Minibinder designs against a Megamimivirinae methyltransferase

The target is methylated-DNA--[protein]-cysteine S-methyltransferase from Megamimivirinae.

Target sequence: MDINIINTKLGKIKILSKNGFIYKAYFVEAGEKNKINDYSIADDVKDYFDGVSTKLLSNLKLKGTGFQKKVWKSIQKIPYGETKTYSEIAVEIGFPNSCRAVANACGQNKIALFVPCHRVVGKNNIGGYKWTTQRKKWLLEFEKNNSKLEILYLQNTPT

Starting binder: MEGMTLSELRELAQRLLYIKRHSPSRPERRAAHREWPAAAAEHQRVEEEERRTGRPVRARAPQ

Structure prediction before any mutation:
């Protein structure tokens, strides 16, 4: 199991990987020492927070129930700078009455950023986030602001 | 970029955006990320000015 501990604007993120696949990613206390064992993962995280990349390129290994994996895979399809509601995810995975179970699966996410559960919100509220609502709010604003110029440019210069 | 025509600016801005999103080269993606905003803004400025005046406009140096 390879460990990366990387500074970000949201604090340190600890990433556990094996054979080039990420199994866990989560925010840790400031006292943990920085460590880079896989520079491609570290570069991926840096490029995301620098606004260079709108995609995280590292490979993931999702471990969970069949329902959890359906939720997490649906979340992975949410474009950078956009959101979906818990009920929209429930509809997409074929269980339209499972909104609460979808929210539970989001709270069980083991891979911050790479499974972008920060992009799943309530209909009338931001919703919870396993790594604090402060981080969720920051991520949503960051992605929205970073994508704004590209969206406007593309709207004014259709191919 | 200074002195480019509208057509050249459009091609530059579109190429930089493509590189930002799709290049397999991390240095190229990072360079395009730095360069694209100025190119995109100047492309749009020149396009608007040509539409407003009906006359050719050349790109300015980045600010």

All structures and effects described here come from prediction rather than measurement and may not reflect real binding.

Design 1. Applied to the starting binder, P24S is predicted to be binding-neutral. Neither proline nor serine keeps a steady hold on the target from this loop position. Binder R29 gains a salt bridge to target D47 without apparent benefit, and the starting binder remains the working design.

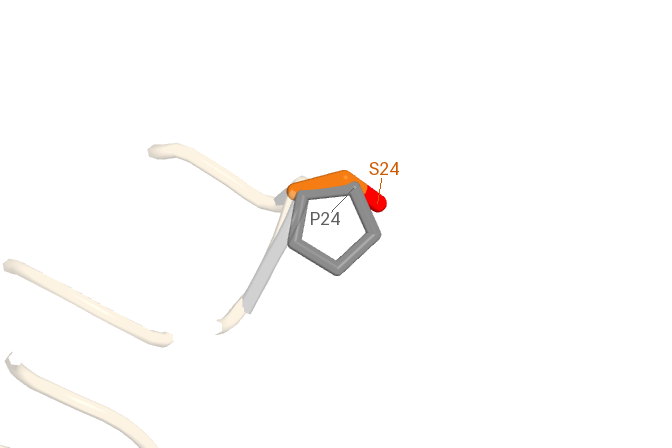
The P24S swap, with no target residue near enough to draw; close-ups show old side chains in gray, new ones in orange and target residues in blue. Only one of the repeated predictions is pictured each time, with dashes for its possible hydrogen bonds; the text goes by what most predictions agree on, which may be fewer bonds.

Design 2. Once R26A is introduced, the binder is expected to bind more weakly. This helix 2 arginine lies against target D43 and D47 and forms salt bridges with both, whereas alanine only grazes D47. Binder R30 also loses its bridge to target D50. The acidic patch probably needs a long, positive partner, so R26 stays.

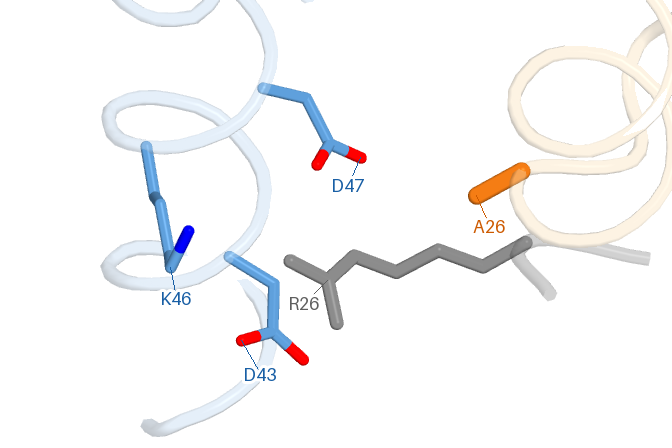
R26A with target D43, K46 and D47.

Design 3. Versus the working design, A13V is predicted to bind better. Both residues rest against target Y153 from helix 1, but valine offers the ring more nonpolar surface, which may explain the gain. Binder K20 adds a hydrogen bond to the target's G51 backbone and contact with V52, while binder A40 shifts from target Y153 to L149. A13V is carried forward.

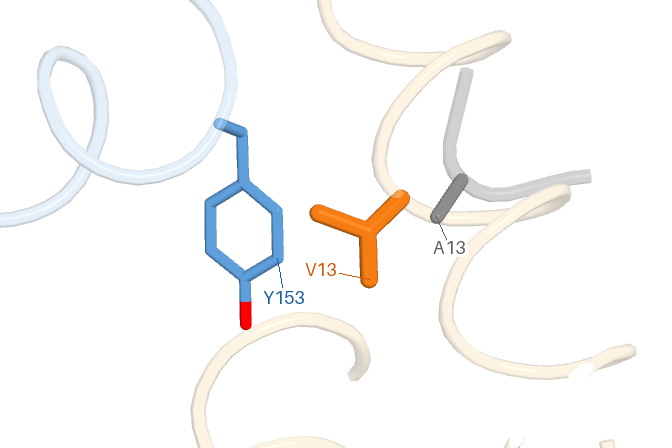
A13V beside target Y153.

Design 4. With R30Y, modelled affinity stays about level with the working design. In helix 2, the arginine forms salt bridges with target D47 and D50 and touches V52, but sits near the like-charged K46. Tyrosine hydrogen-bonds to both aspartates and keeps the V52 contact. Those bonds, relief from repulsion and a new bridge from binder R29 to target D47 may offset the lost charge. The swap is not kept.

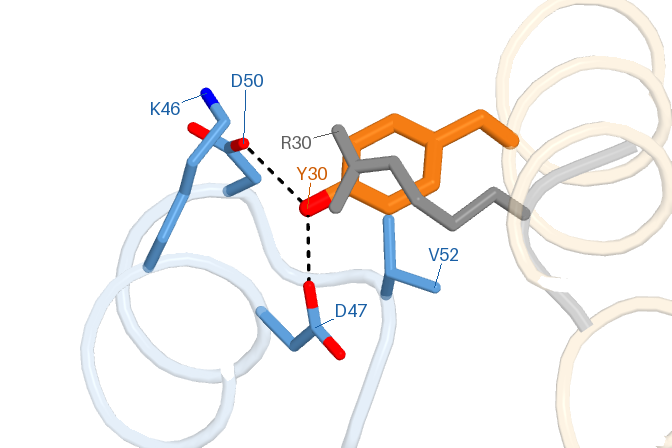
R30Y among target K46, D47, D50 and V52.

Design 5. With Q14T, affinity for the target will probably stay put. The glutamine in helix 1 leans on target Y153, which the shorter threonine scarcely reaches. That contact seems to contribute little at this stage, and the working design is unchanged.

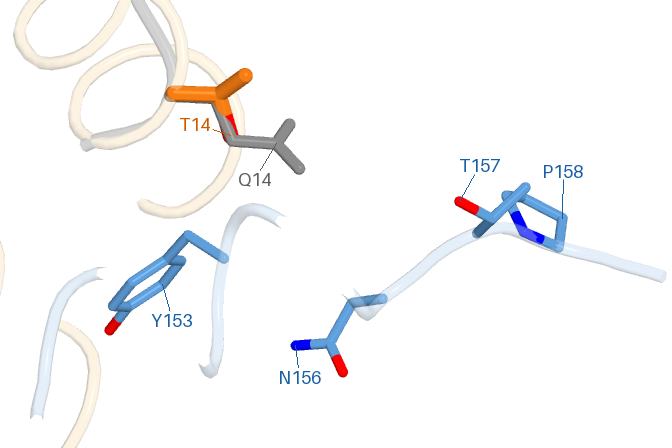
Q14T with target Y153, N156, T157 and P158.

Design 6. Applied to the working design, P37L favors binding in the prediction. Neither residue makes lasting contact with the target, so the effect appears indirect. Binder A40 regains target Y153, while binder W36 loses it. Proline lacks the backbone NH that a helix uses for hydrogen bonding, so leucine may steady helix 2. P37L joins the working design.

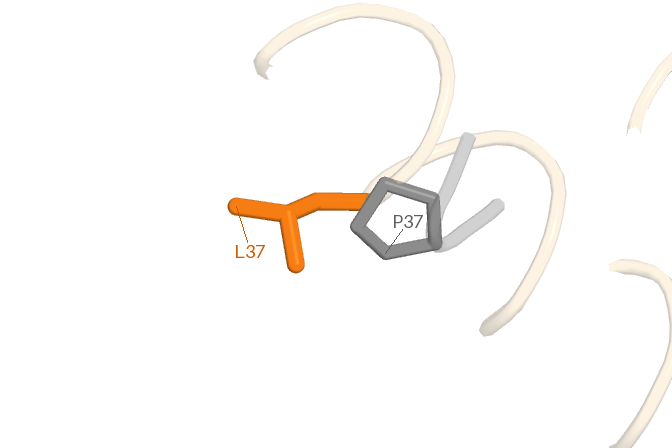
P37L, with no target residue close enough to show.

Design 7. Once H43Y is in place, predicted binding weakens. The histidine in helix 2 both touches target Y153 and hydrogen-bonds to it; tyrosine keeps the touch but not the bond. Binder Q14 and L17 also lose contact with Y153, although W36 recovers it. The larger ring plausibly disturbs the fit around this target residue, and H43 stays.

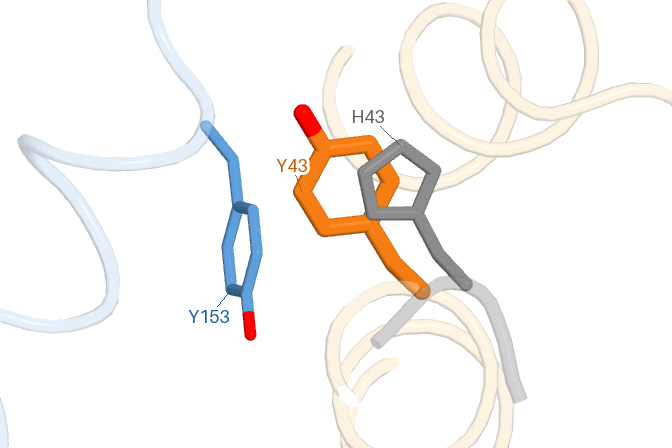
H43Y beside target Y153.

Design 8. Versus the working design, R26M is expected to bind worse. Methionine gives up the salt bridges to target D43 and D47 and merely brushes D47 and V52. As with alanine, binder R30 loses its bridge to target D50. Length without charge appears insufficient, so the arginine is retained.

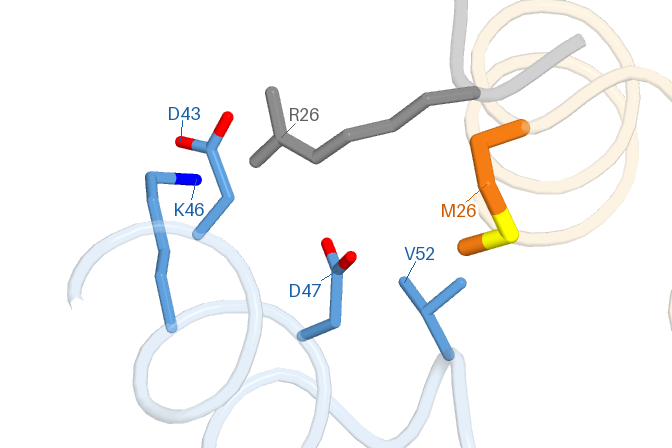
R26M with target D43, K46, D47 and V52.

Design 9. With W36F, computed affinity improves over the working design. Tryptophan in helix 2 contacts target L149 and E150; phenylalanine keeps both and also reaches Y153. Binder K20 additionally settles against target E150. The smaller ring may fit this stretch of target helix more snugly, and W36F is carried forward.

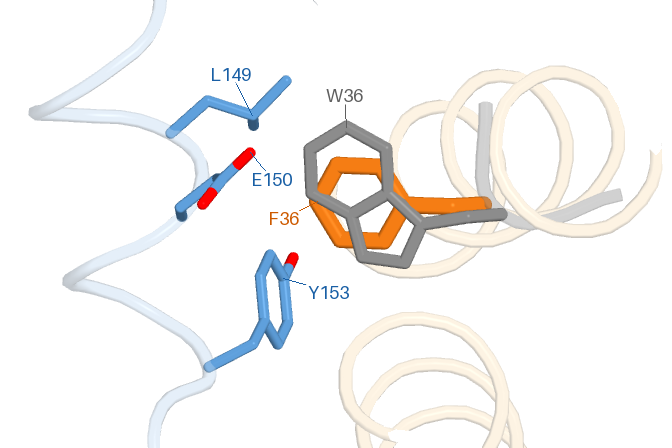
W36F against target L149, E150 and Y153.

Design 10. With R29Y, affinity will probably fall sharply. The helix 2 arginine only skims target V52, whereas tyrosine lies along S53 and K55 and hydrogen-bonds to T54. Meanwhile, binder K20 loses its bond to the target's G51 backbone, and binder R26 trades its bridge with target D43 for one with D44. The new contacts may pull the binder out of a better position. R29 stays.

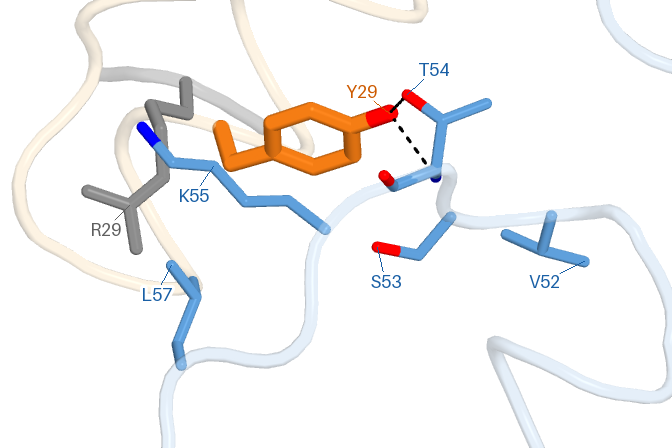
R29Y with target V52, S53, T54, K55 and L57, the earlier binder overlaid on the new pose.

Design 11. Applied to the working design, L17E strongly disfavors predicted binding. The leucine in helix 1 nestles against target E150, Y153 and L154. The glutamate variant cannot be placed reliably, so its contacts are unknown. A negative charge beside E150 and two largely nonpolar side chains is a likely liability, and the swap is dropped.

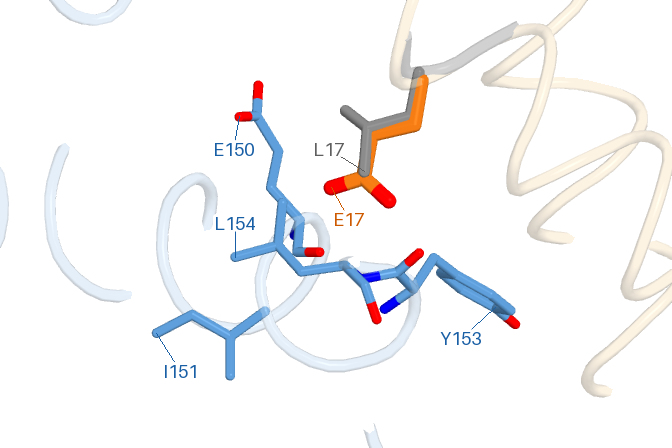
L17E overlaid on the earlier design's pose, with target E150, I151, Y153 and L154.

Design 12. Once L17M is introduced, the binder is predicted to become much weaker. Methionine meets the same target E150, Y153 and L154, although binder F36 loses target Y153 and binder K20 no longer rests against target E150. These changes do not readily explain so large a drop. Leucine's branched shape may matter as well as its hydrophobicity, and it stays.

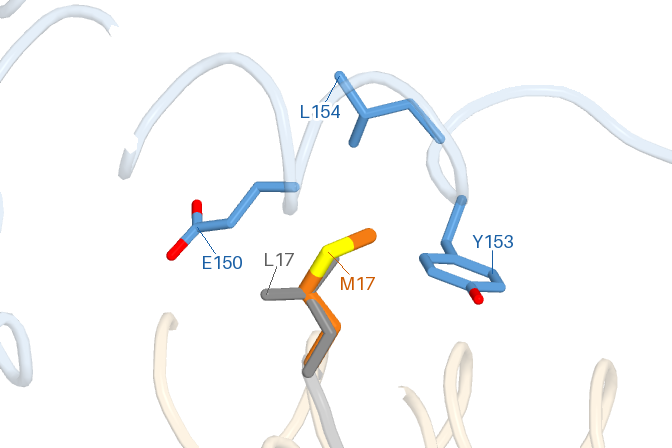
L17M with target E150, Y153 and L154.

Design 13. Versus the working design, K20R binds worse in the model. Arginine preserves this helix 1 lysine's salt bridge to target E150 and hydrogen bond to the G51 backbone, but leans on V52 instead of E150. Binder R21 loses its own bridge to E150, and binder L17 loses target Y153. The bulkier tip may displace its neighbours, so lysine is kept.

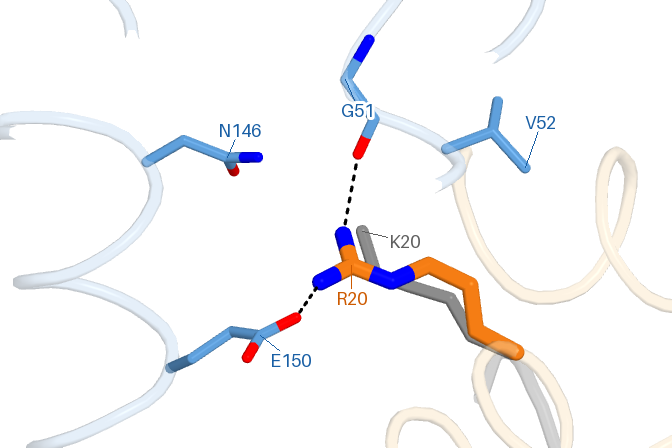
K20R with target G51, V52, N146 and E150.

Design 14. With K20M, expected affinity drops below that of the working design. Methionine touches target V52 but can form neither the E150 salt bridge nor the G51 hydrogen bond. Binder R21 picks up bonds to the target's G51 and V52 backbone without making up the difference. Together with K20R, this suggests that both charge and shape count, and K20 stays.

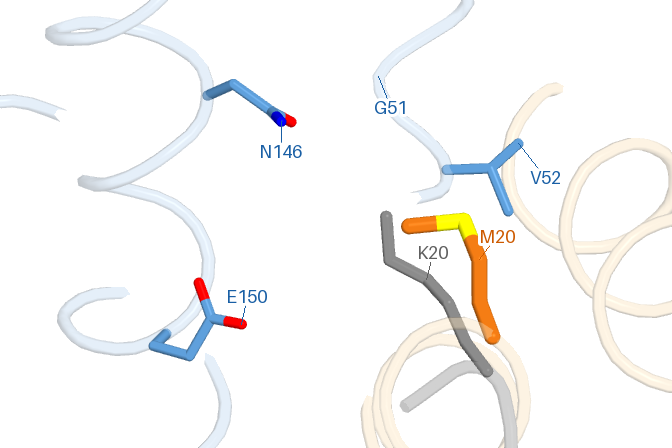
K20M with target G51, V52, N146 and E150.

Design 15. With L17N, affinity will probably decrease. Asparagine hydrogen-bonds to the backbone of target E150 and Y153 and still touches Y153, but gives up leucine's close fit against E150 and L154. Binder K20 also loses its bond to target G51. The predicted penalty is milder than for glutamate or methionine, perhaps because the new bonds partly compensate. Leucine remains.

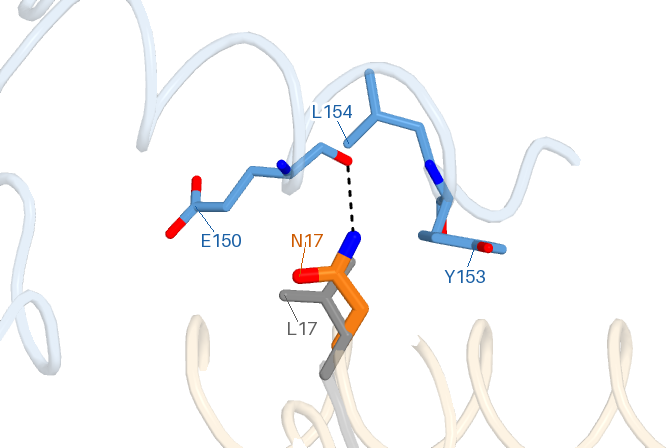
L17N with target E150, Y153 and L154.

Design 16. Applied to the working design, R10K is roughly neutral for predicted binding. Lysine keeps this helix 1 position against target Y153 but loses arginine's hydrogen bond to the L152 backbone. Binder Q14's bond to the target's Y153 backbone also goes. Neither bond seems essential, and the swap is not adopted.

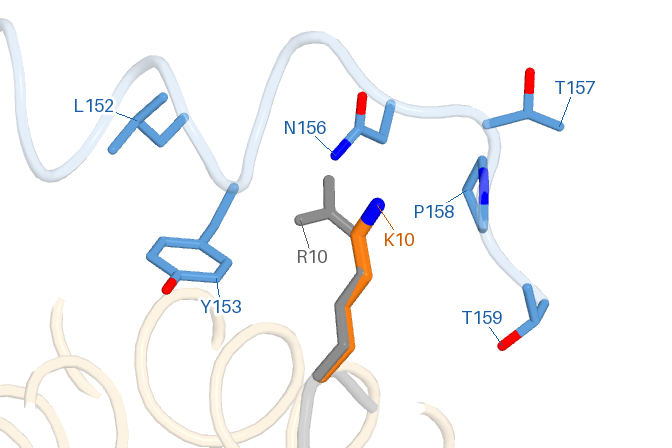
R10K with target L152, Y153, N156, T157, P158 and T159.

The best design overall is design 9, which carries A13V/W36F/P37L. It is predicted to bind far better than the starting binder, and its interface is modelled with confidence.

Final binder: MEGMTLSELRELVQRLLYIKRHSPSRPERRAAHREFLAAAAEHQRVEEEERRTGRPVRARAPQ

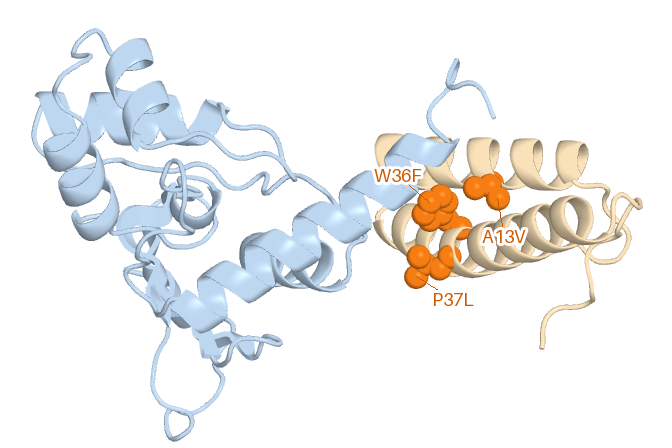
The final complex, with the target in pale blue, the binder in pale orange and side chains that differ from the start as orange spheres.

The predictions favor a closely fitted, mostly nonpolar surface around target L149, Y153 and L154. On the binder, that means valine at 13, leucine at 17, phenylalanine at 36 and a hydrogen-bonding histidine at 43, supported by the helix-friendly leucine at 37. They also favor positive side chains facing the target's acids: lysine at 20, alongside R21, for E150, and arginine at 26 for D43 and D47. Binder position 30 accepts arginine or tyrosine opposite target D47 and D50, and positions 10, 14 and 24 tolerate the swaps tried.

The changes to avoid, on these predictions, are glutamate, methionine or asparagine at binder position 17, loss of charge at 20 or 26, arginine at 20, and tyrosine at 29 or 43. Added contacts appear to help only when the rest of the interface stays well seated.